An exposed protein surface that mixes charged side chains, small hydrophobic patches and backbone groups poses a chemical problem: a binder must repay the cost of stripping water from each polar group it covers. Here that surface belongs to a HIRAN domain-containing protein from a marine sediment metagenome, and the binder is a nanobody.

Target sequence: MSAIESAIVGIKFHPGSHDKLLETKDGEPVALVRQPDNKYDPNAVACEIDGQMCGFVPADQAKTLAPDIDAGRRVTATLHGYNKLTIEVKDEPDRAAAE

Starting nanobody: QVQLVESGGGLVQAGDSLRLSCAASGRTSGLYAAGWFRQALGKEREFVAVIRLSGGSTYYTDSVKGRFTISRDNAKNTVYLQMNSLKPEDTAVYYCARAWNYYETGNSNTALYHYWGQGTQVTVSS

A model of the two together, with the target as the first chain:
Amino acid sequence: MSAIESAIVGIKFHPGSHDKLLETKDGEPVALVRQPDNKYDPNAVACEIDGQMCGFVPADQAKTLAPDIDAGRRVTATLHGYNKLTIEVKDEPDRAAAE
Amino acid sequence: QVQLVESGGGLVQAGDSLRLSCAASGRTSGLYAAGWFRQALGKEREFVAVIRLSGGSTYYTDSVKGRFTISRDNAKNTVYLQMNSLKPEDTAVYYCARAWNYYETGNSNTALYHYWGQGTQVTVSS
Repeated sequence: MSAIESAIVGIKFHPGSHDKLLETKDGEPVALVRQPDNKYDPNAVACEIDGQMCGFVPADQAKTLAPDIDAGRRVTATLHGYNKLTIEVKDEPDRAAAE
Repeated sequence: QVQLVESGGGLVQAGDSLRLSCAASGRTSGLYAAGWFRQALGKEREFVAVIRLSGGSTYYTDSVKGRFTISRDNAKNTVYLQMNSLKPEDTAVYYCARAWNYYETGNSNTALYHYWGQGTQVTVSS
């Protein structure tokens, strides 16, 4: 298990994102939504809170995180401060799902 | 630890409806996708439907579109599959599953699901 310190970027391009982030408490979960068909970045990882789009994981970190998510690894995120993320990556996927 | 329990399976006639339920227990925070898969005797497990638990978006395999509806009740930590106009080819063991991450292209690959139920049998006679 490893932890990565990251952030949400591109916040200003999503309606309502600033207010959503200001109202969200430290430690709340952030959904990481893979966009493999994103025409600008096939590694794109979107960040959502309560189903509301808030921005993206920075592209340089998404480059390493997207393969982990696509391999079935457990990748989770929590919000800290306005836009900081702690991202945890578990080492082994649950193999029971394959059968 | 997360446990998933399916219920609602049974023997029905073609044209009938069934509603499957999948109750989740344990630490489910951060599991953003819920899916249904099925496995007919002698066949590989196949994708049926997925729902994004945080936003309600859904995706279905072509053979069930218009007949099956996936839904959720987040307060009860339960996901449902409403199966209408059932056909003999829908006969299978139905499995629910949960994943940490949602894909905008749908979560049809079983390797992306981290927790699985034990399955419930659905048998559709002609």

All structures and binding outcomes here are a computer model's predictions, not measurements. Numbering runs sequentially along each chain, without an antibody scheme.

At the start, the nanobody's CDR3 loop lies along target residues L32 to D37 and reaches I69 to T76, while CDR1 meets target V30 and A31 and CDR2 meets E48 and G51. Each design changes the parent, the best nanobody so far.

## Design 1

In which direction do Y103F and Y113F, both in CDR3, push predicted binding? Sharply upward, making this the parent. F103 still rests against target R34, P36, I69 and D70 but gives up the hydroxyl's hydrogen bonds to I69 and D70. Binder S54 also loses its backbone bond to target G51, and position 113 has no steady contact before or after. The site may prefer a nonpolar ring, though neither change is isolated.

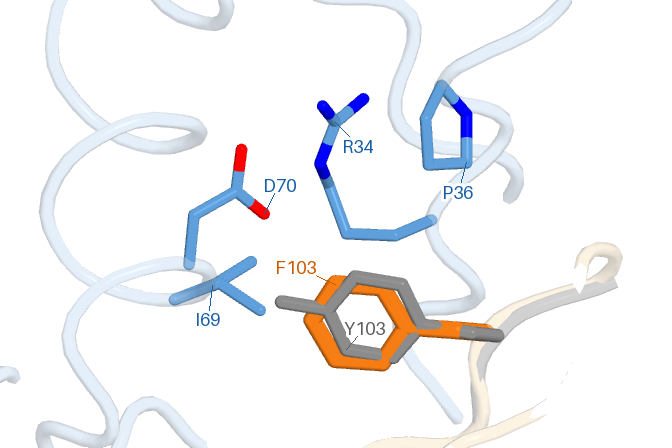
Y103F beside target R34, P36, I69 and D70, with the old side chain gray, the new one orange and the target blue. The close-ups each come from a single predicted structure, whose polar contacts are dashed; a bond that most other predictions lack is treated as absent in the text.

## Design 2

Do E104R and L112P in CDR3 impair predicted binding? Yes, severely, and no reliable complex emerges. The parent's E104 bonds to target Q35 and the R34 backbone, while L112 leans on target D70. Arginine would remove a like-charge clash with target E48, but its bulk or proline's rigidity may disrupt the loop.

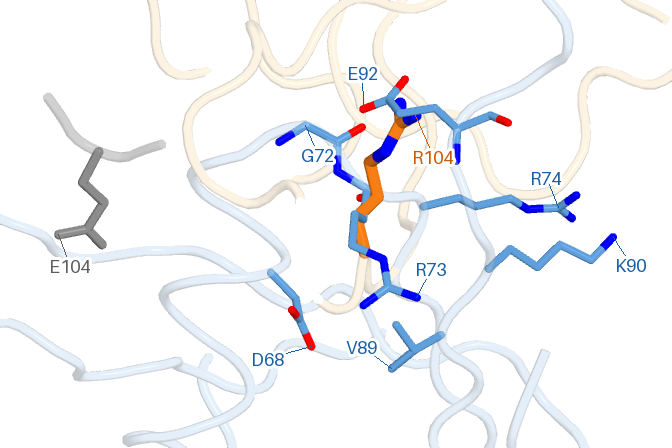
E104R overlaid on the earlier pose, with target D68, R73, R74 and E92.

## Design 3

True or false: N101M with Y102W in CDR3 would favor binding. False; the prediction is far worse, with no dependable pose. N101 hydrogen-bonds to the backbone of target L32 and V75, and Y102 pairs backbones with target R34. Methionine cannot replace the asparagine amide's bonds, a plausible but unisolated cause.

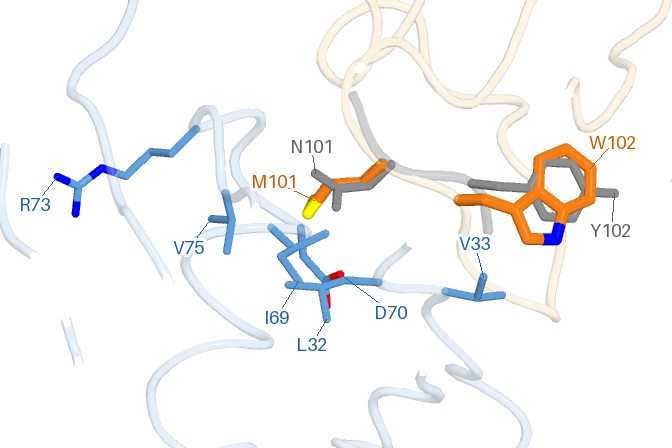
N101M and Y102W overlaid on the earlier pose, near target L32, V33, I69 and V75.

## Design 4

Is Y102F alone predicted to bind more strongly, more weakly or the same? Much more weakly, and its placement is uncertain. Only a hydroxyl is removed, and Y102's bond to target R34 uses the backbone, so the contacts do not explain the loss.

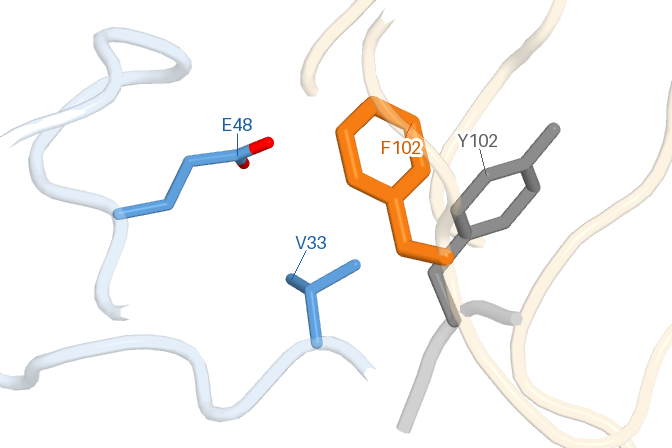
Y102F near target V33 and E48.

## Design 5

Does F103Y with L112I improve predicted binding? No, it is a large regression, without a trustworthy pose. A hydroxyl returns to the ring that sits against target I69 and D70, and the leucine beside D70 becomes a beta-branched residue. Either could be responsible.

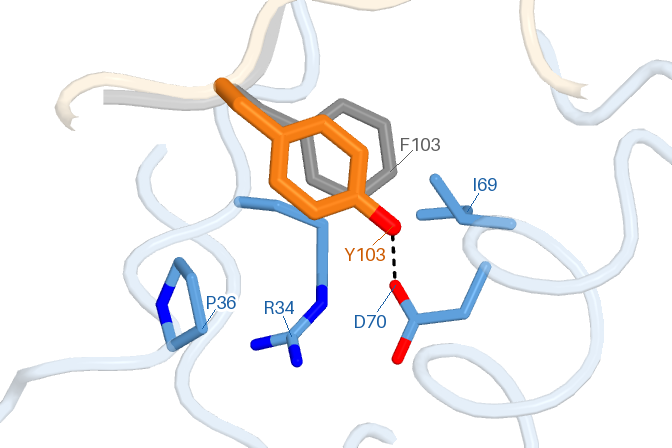
F103Y among target R34, P36, I69 and D70.

## Design 6

Which way does E104T move predicted binding? Upward, and it is carried forward. Threonine loses contact with target V33 and the hydrogen bond to Q35, but keeps the backbone pairing with R34 and adds bonds to that backbone and to D37. A short, neutral hydroxyl probably suits this acidic neighborhood, since it also ends the repulsion from target E48.

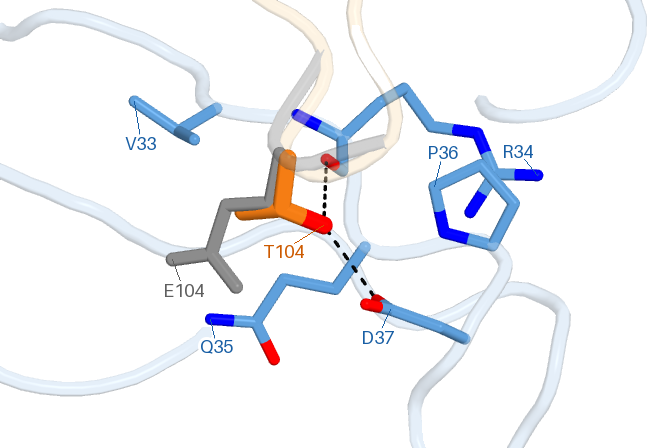
E104T along target V33 to D37.

## Design 7

Do F103Y and H114Y in CDR3 harm predicted binding? Yes, so the parent stays. Y103 regains its hydrogen bonds to target I69 and D70, while Y114 trades histidine's bond to the target G72 backbone for contact with E92 and P93. More hydrogen bonds at one position do not guarantee a better interface overall.

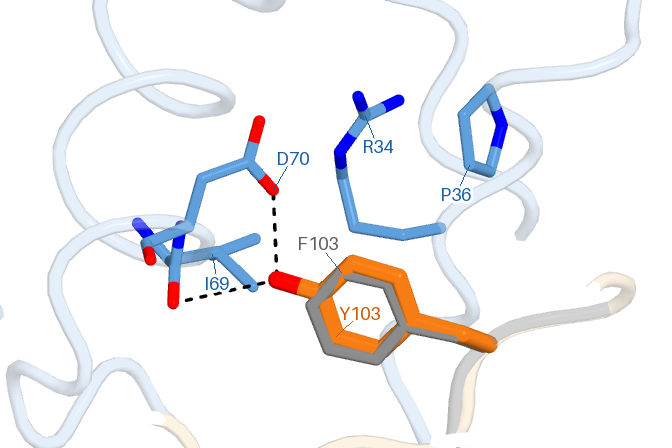
F103Y beside target R34, P36, I69 and D70.

## Design 8

True or false: H114N alone would favor binding. False; it is predicted to disfavor it. Asparagine keeps the bond to the target G72 backbone and adds contact with D94. No contact is lost, so any advantage of histidine's ring remains an inference.

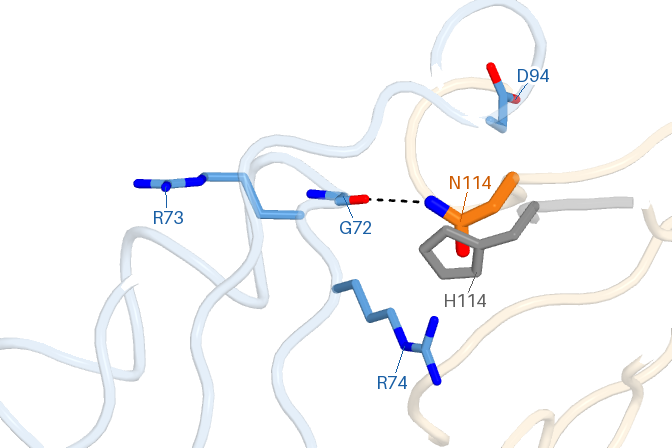
H114N near target G72, R73, R74 and D94.

## Design 9

Where does Y102M with F103W belong: stronger, weaker or unchanged? Far weaker in the model, which cannot settle on a pose. The parent's two rings sit side by side at target R34. Losing the first ring could unsettle this stretch, as could crowding the second against target I69 and D70.

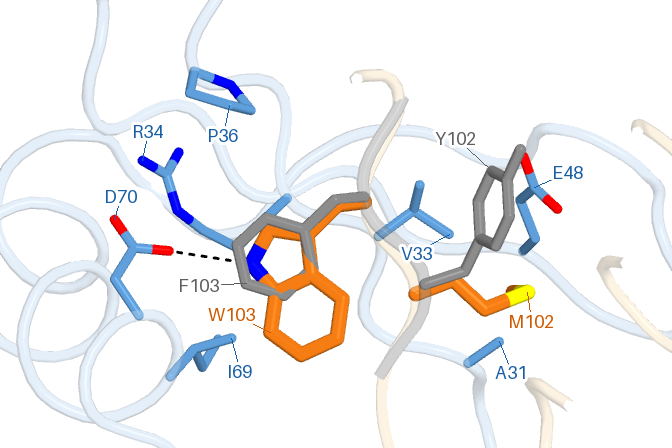
Y102M and F103W near target V33, R34, I69 and D70.

## Design 10

Does R52K in CDR2, together with Y102W, improve predicted binding? Yes, and both changes enter the parent. Lysine keeps the salt bridge to target E48 but drops arginine's bond to the G51 backbone. W102 retains the pairing with target R34 and now lies against V33. Elsewhere, binder Y115 bonds to target R74 and binder W116 touches target A96.

Covering valine with a broad ring may help, although the credit cannot be divided. Tryptophan's tolerance here points suspicion toward N101M in design 3.

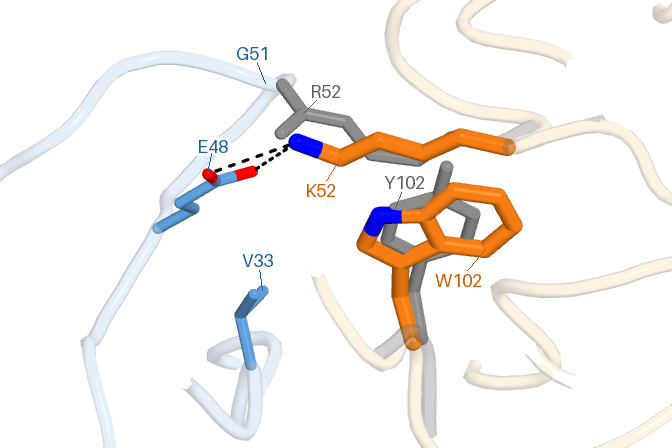
R52K and Y102W with target V33, E48 and G51.

## Design 11

In which direction do S54G in CDR2 and L112I push predicted binding? Steeply downward, with no credible complex. The parent's S54 only grazes target E48 and G51, whereas L112 rests on D70. L112I also appears in design 5, making it a suspect, but glycine could loosen CDR2 as well.

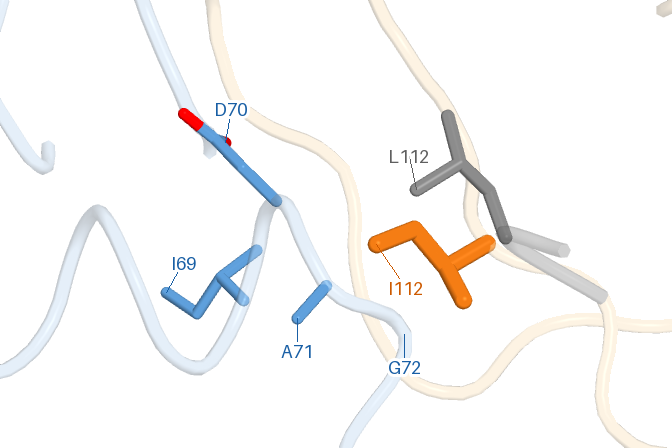
L112I overlaid on the earlier pose, beside target I69 to G72.

## Design 12

Does S29T in CDR1 impair predicted binding? No, it stays about level, and the parent is kept. The added methyl firms up a glancing contact with target P29, while binder Y115 and W116 lose their contacts with target R74 and A96. These small shifts may cancel.

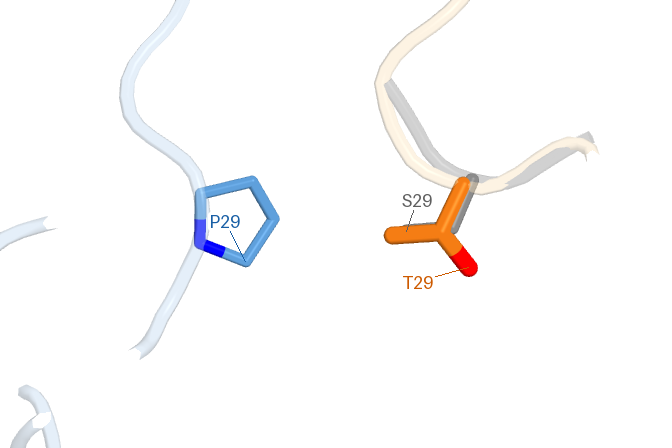
S29T beside target P29.

## Design 13

True or false: T104E with H114D would favor binding. False; predicted binding falls heavily and the pose becomes unreliable. The changes remove the threonine that bonds to target R34 and D37 and the histidine that bonds to the G72 backbone. Two added carboxylates probably sit poorly on a surface already rich in acids.

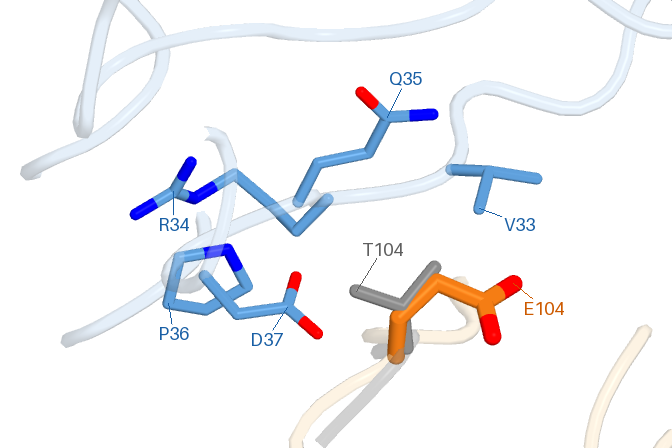
T104E overlaid on the earlier pose, along target V33 to D37.

## Design 14

Does Y32R in CDR1 give a stronger, weaker or unchanged binder? A weaker one, by prediction. Tyrosine covers target V30 and A31, but arginine keeps only A31, and binder W116 loses target A96. A flat ring seems to suit these small hydrophobic residues better than a flexible, charged chain.

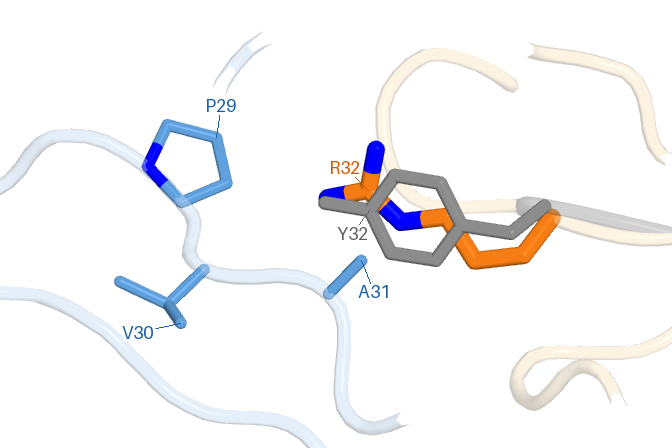
Y32R near target P29, V30 and A31.

## Design 15

Is L112P alone an improvement in predicted binding? No, it is a major setback, and the model cannot place the nanobody reliably. Proline replaces the leucine against target D70 and restricts the backbone, possibly distorting CDR3. This change could by itself account for design 2, leaving arginine at 104 unjudged.

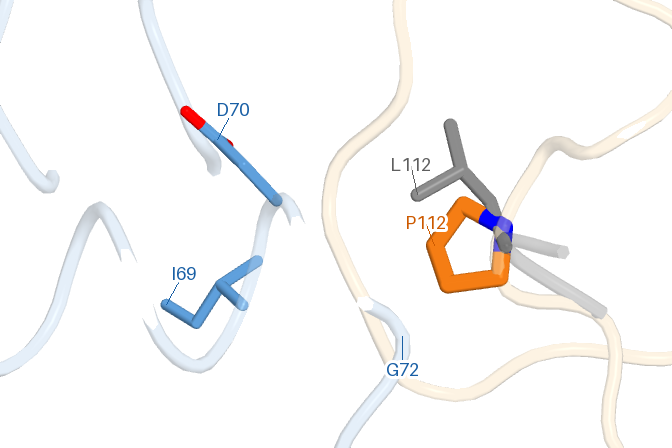
L112P overlaid on the earlier pose, near target I69, D70 and G72.

## Design 16

Which way do W100Y and L112I in CDR3 shift predicted binding? Far downward. Y100 still lies against target R74 and T76, though with a smaller ring, while I112 merely brushes I69, D70 and G72. Isoleucine seems to fill leucine's place poorly, but it is never tested alone.

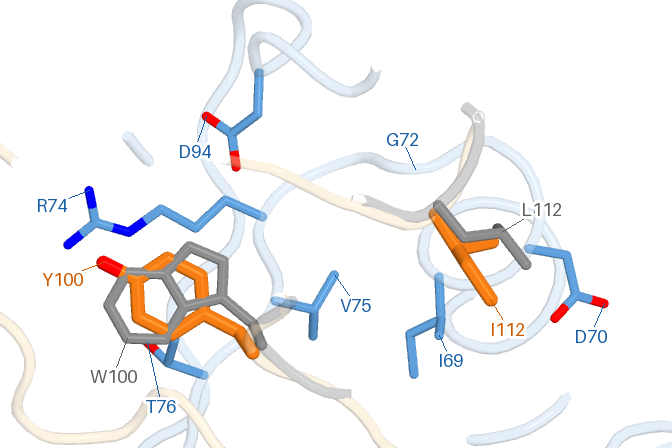
W100Y and L112I with target I69, D70, G72, R74 and T76.

## Design 17

Does W100D impair predicted binding? Yes, greatly. Aspartate forms a salt bridge with target R74 and still touches T76; binder H114 gains contact with R74, and binder W116 loses target A96. An exposed charge pair apparently cannot replace the broad surface that tryptophan lays against arginine.

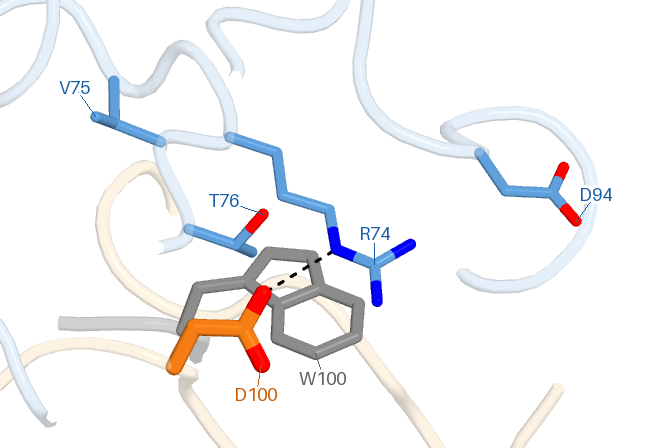
W100D near target R74, V75, T76 and D94.

## Design 18

True or false: T105N in CDR3 would favor binding. True, by prediction, and it becomes the parent. Asparagine keeps contact with target P36 but leaves D37, and binder H114 gains target R74. Meanwhile, binder F103 loses target P36, and binder T104 loses Q35 and its bond to D37. These contacts do not readily explain the gain.

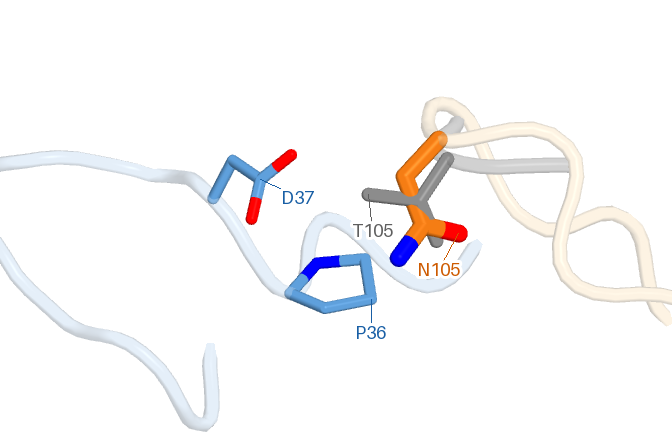
T105N beside target P36 and D37.

## Design 19

Sort F103H with N105F: stronger, weaker or no change? Much weaker in the prediction, with no convincing pose. Histidine makes the ring against target R34, I69 and D70 more polar, while phenylalanine adds bulk beside target P36. Their effects cannot be separated.

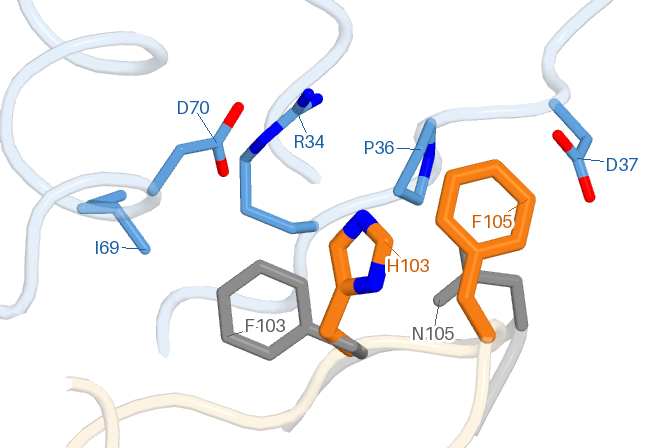
F103H and N105F overlaid on the earlier pose, near target R34, P36, D37, I69 and D70.

## What this target wants

The best overall is design 18, which carries R52K, Y102W, Y103F, E104T, T105N and Y113F. It is predicted to bind far better than the starting nanobody, with a confidently modelled interface.

Final nanobody: QVQLVESGGGLVQAGDSLRLSCAASGRTSGLYAAGWFRQALGKEREFVAVIKLSGGSTYYTDSVKGRFTISRDNAKNTVYLQMNSLKPEDTAVYYCARAWNWFTNGNSNTALFHYWGQGTQVTVSS

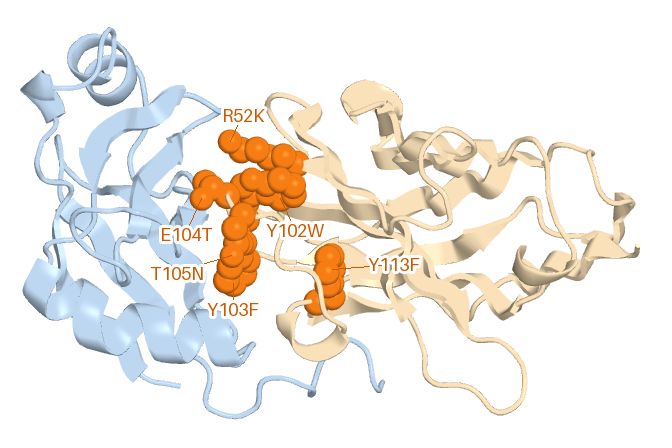
The final complex, with the target pale blue, the nanobody pale orange and the changed side chains as orange spheres.

The predictions favor an interface carried by CDR3. It places broad aromatic rings at binder 100, against target R74 and T76, and at 102, against V33, with phenylalanine at 103 against R34, I69 and D70. Small, neutral polar side chains fit between and beyond them: N101 bonds to the backbone of target L32 and V75, T104 bonds to that of R34, and N105 sits by P36. Leucine at 112 and histidine at 114 hold the region around target D70 and G72. Outside CDR3, the favored design keeps tyrosine at 32 over target A31 and a positive charge at 52 opposite E48.

The clearest changes to avoid, each unfavorable alone in the model, are aspartate at 100, phenylalanine at 102, proline at 112, asparagine at 114 and arginine at 32. Threonine is preferred to glutamate at 104. Isoleucine at 112 and a return to tyrosine at 103 also look unfavorable, though that evidence comes only from paired changes.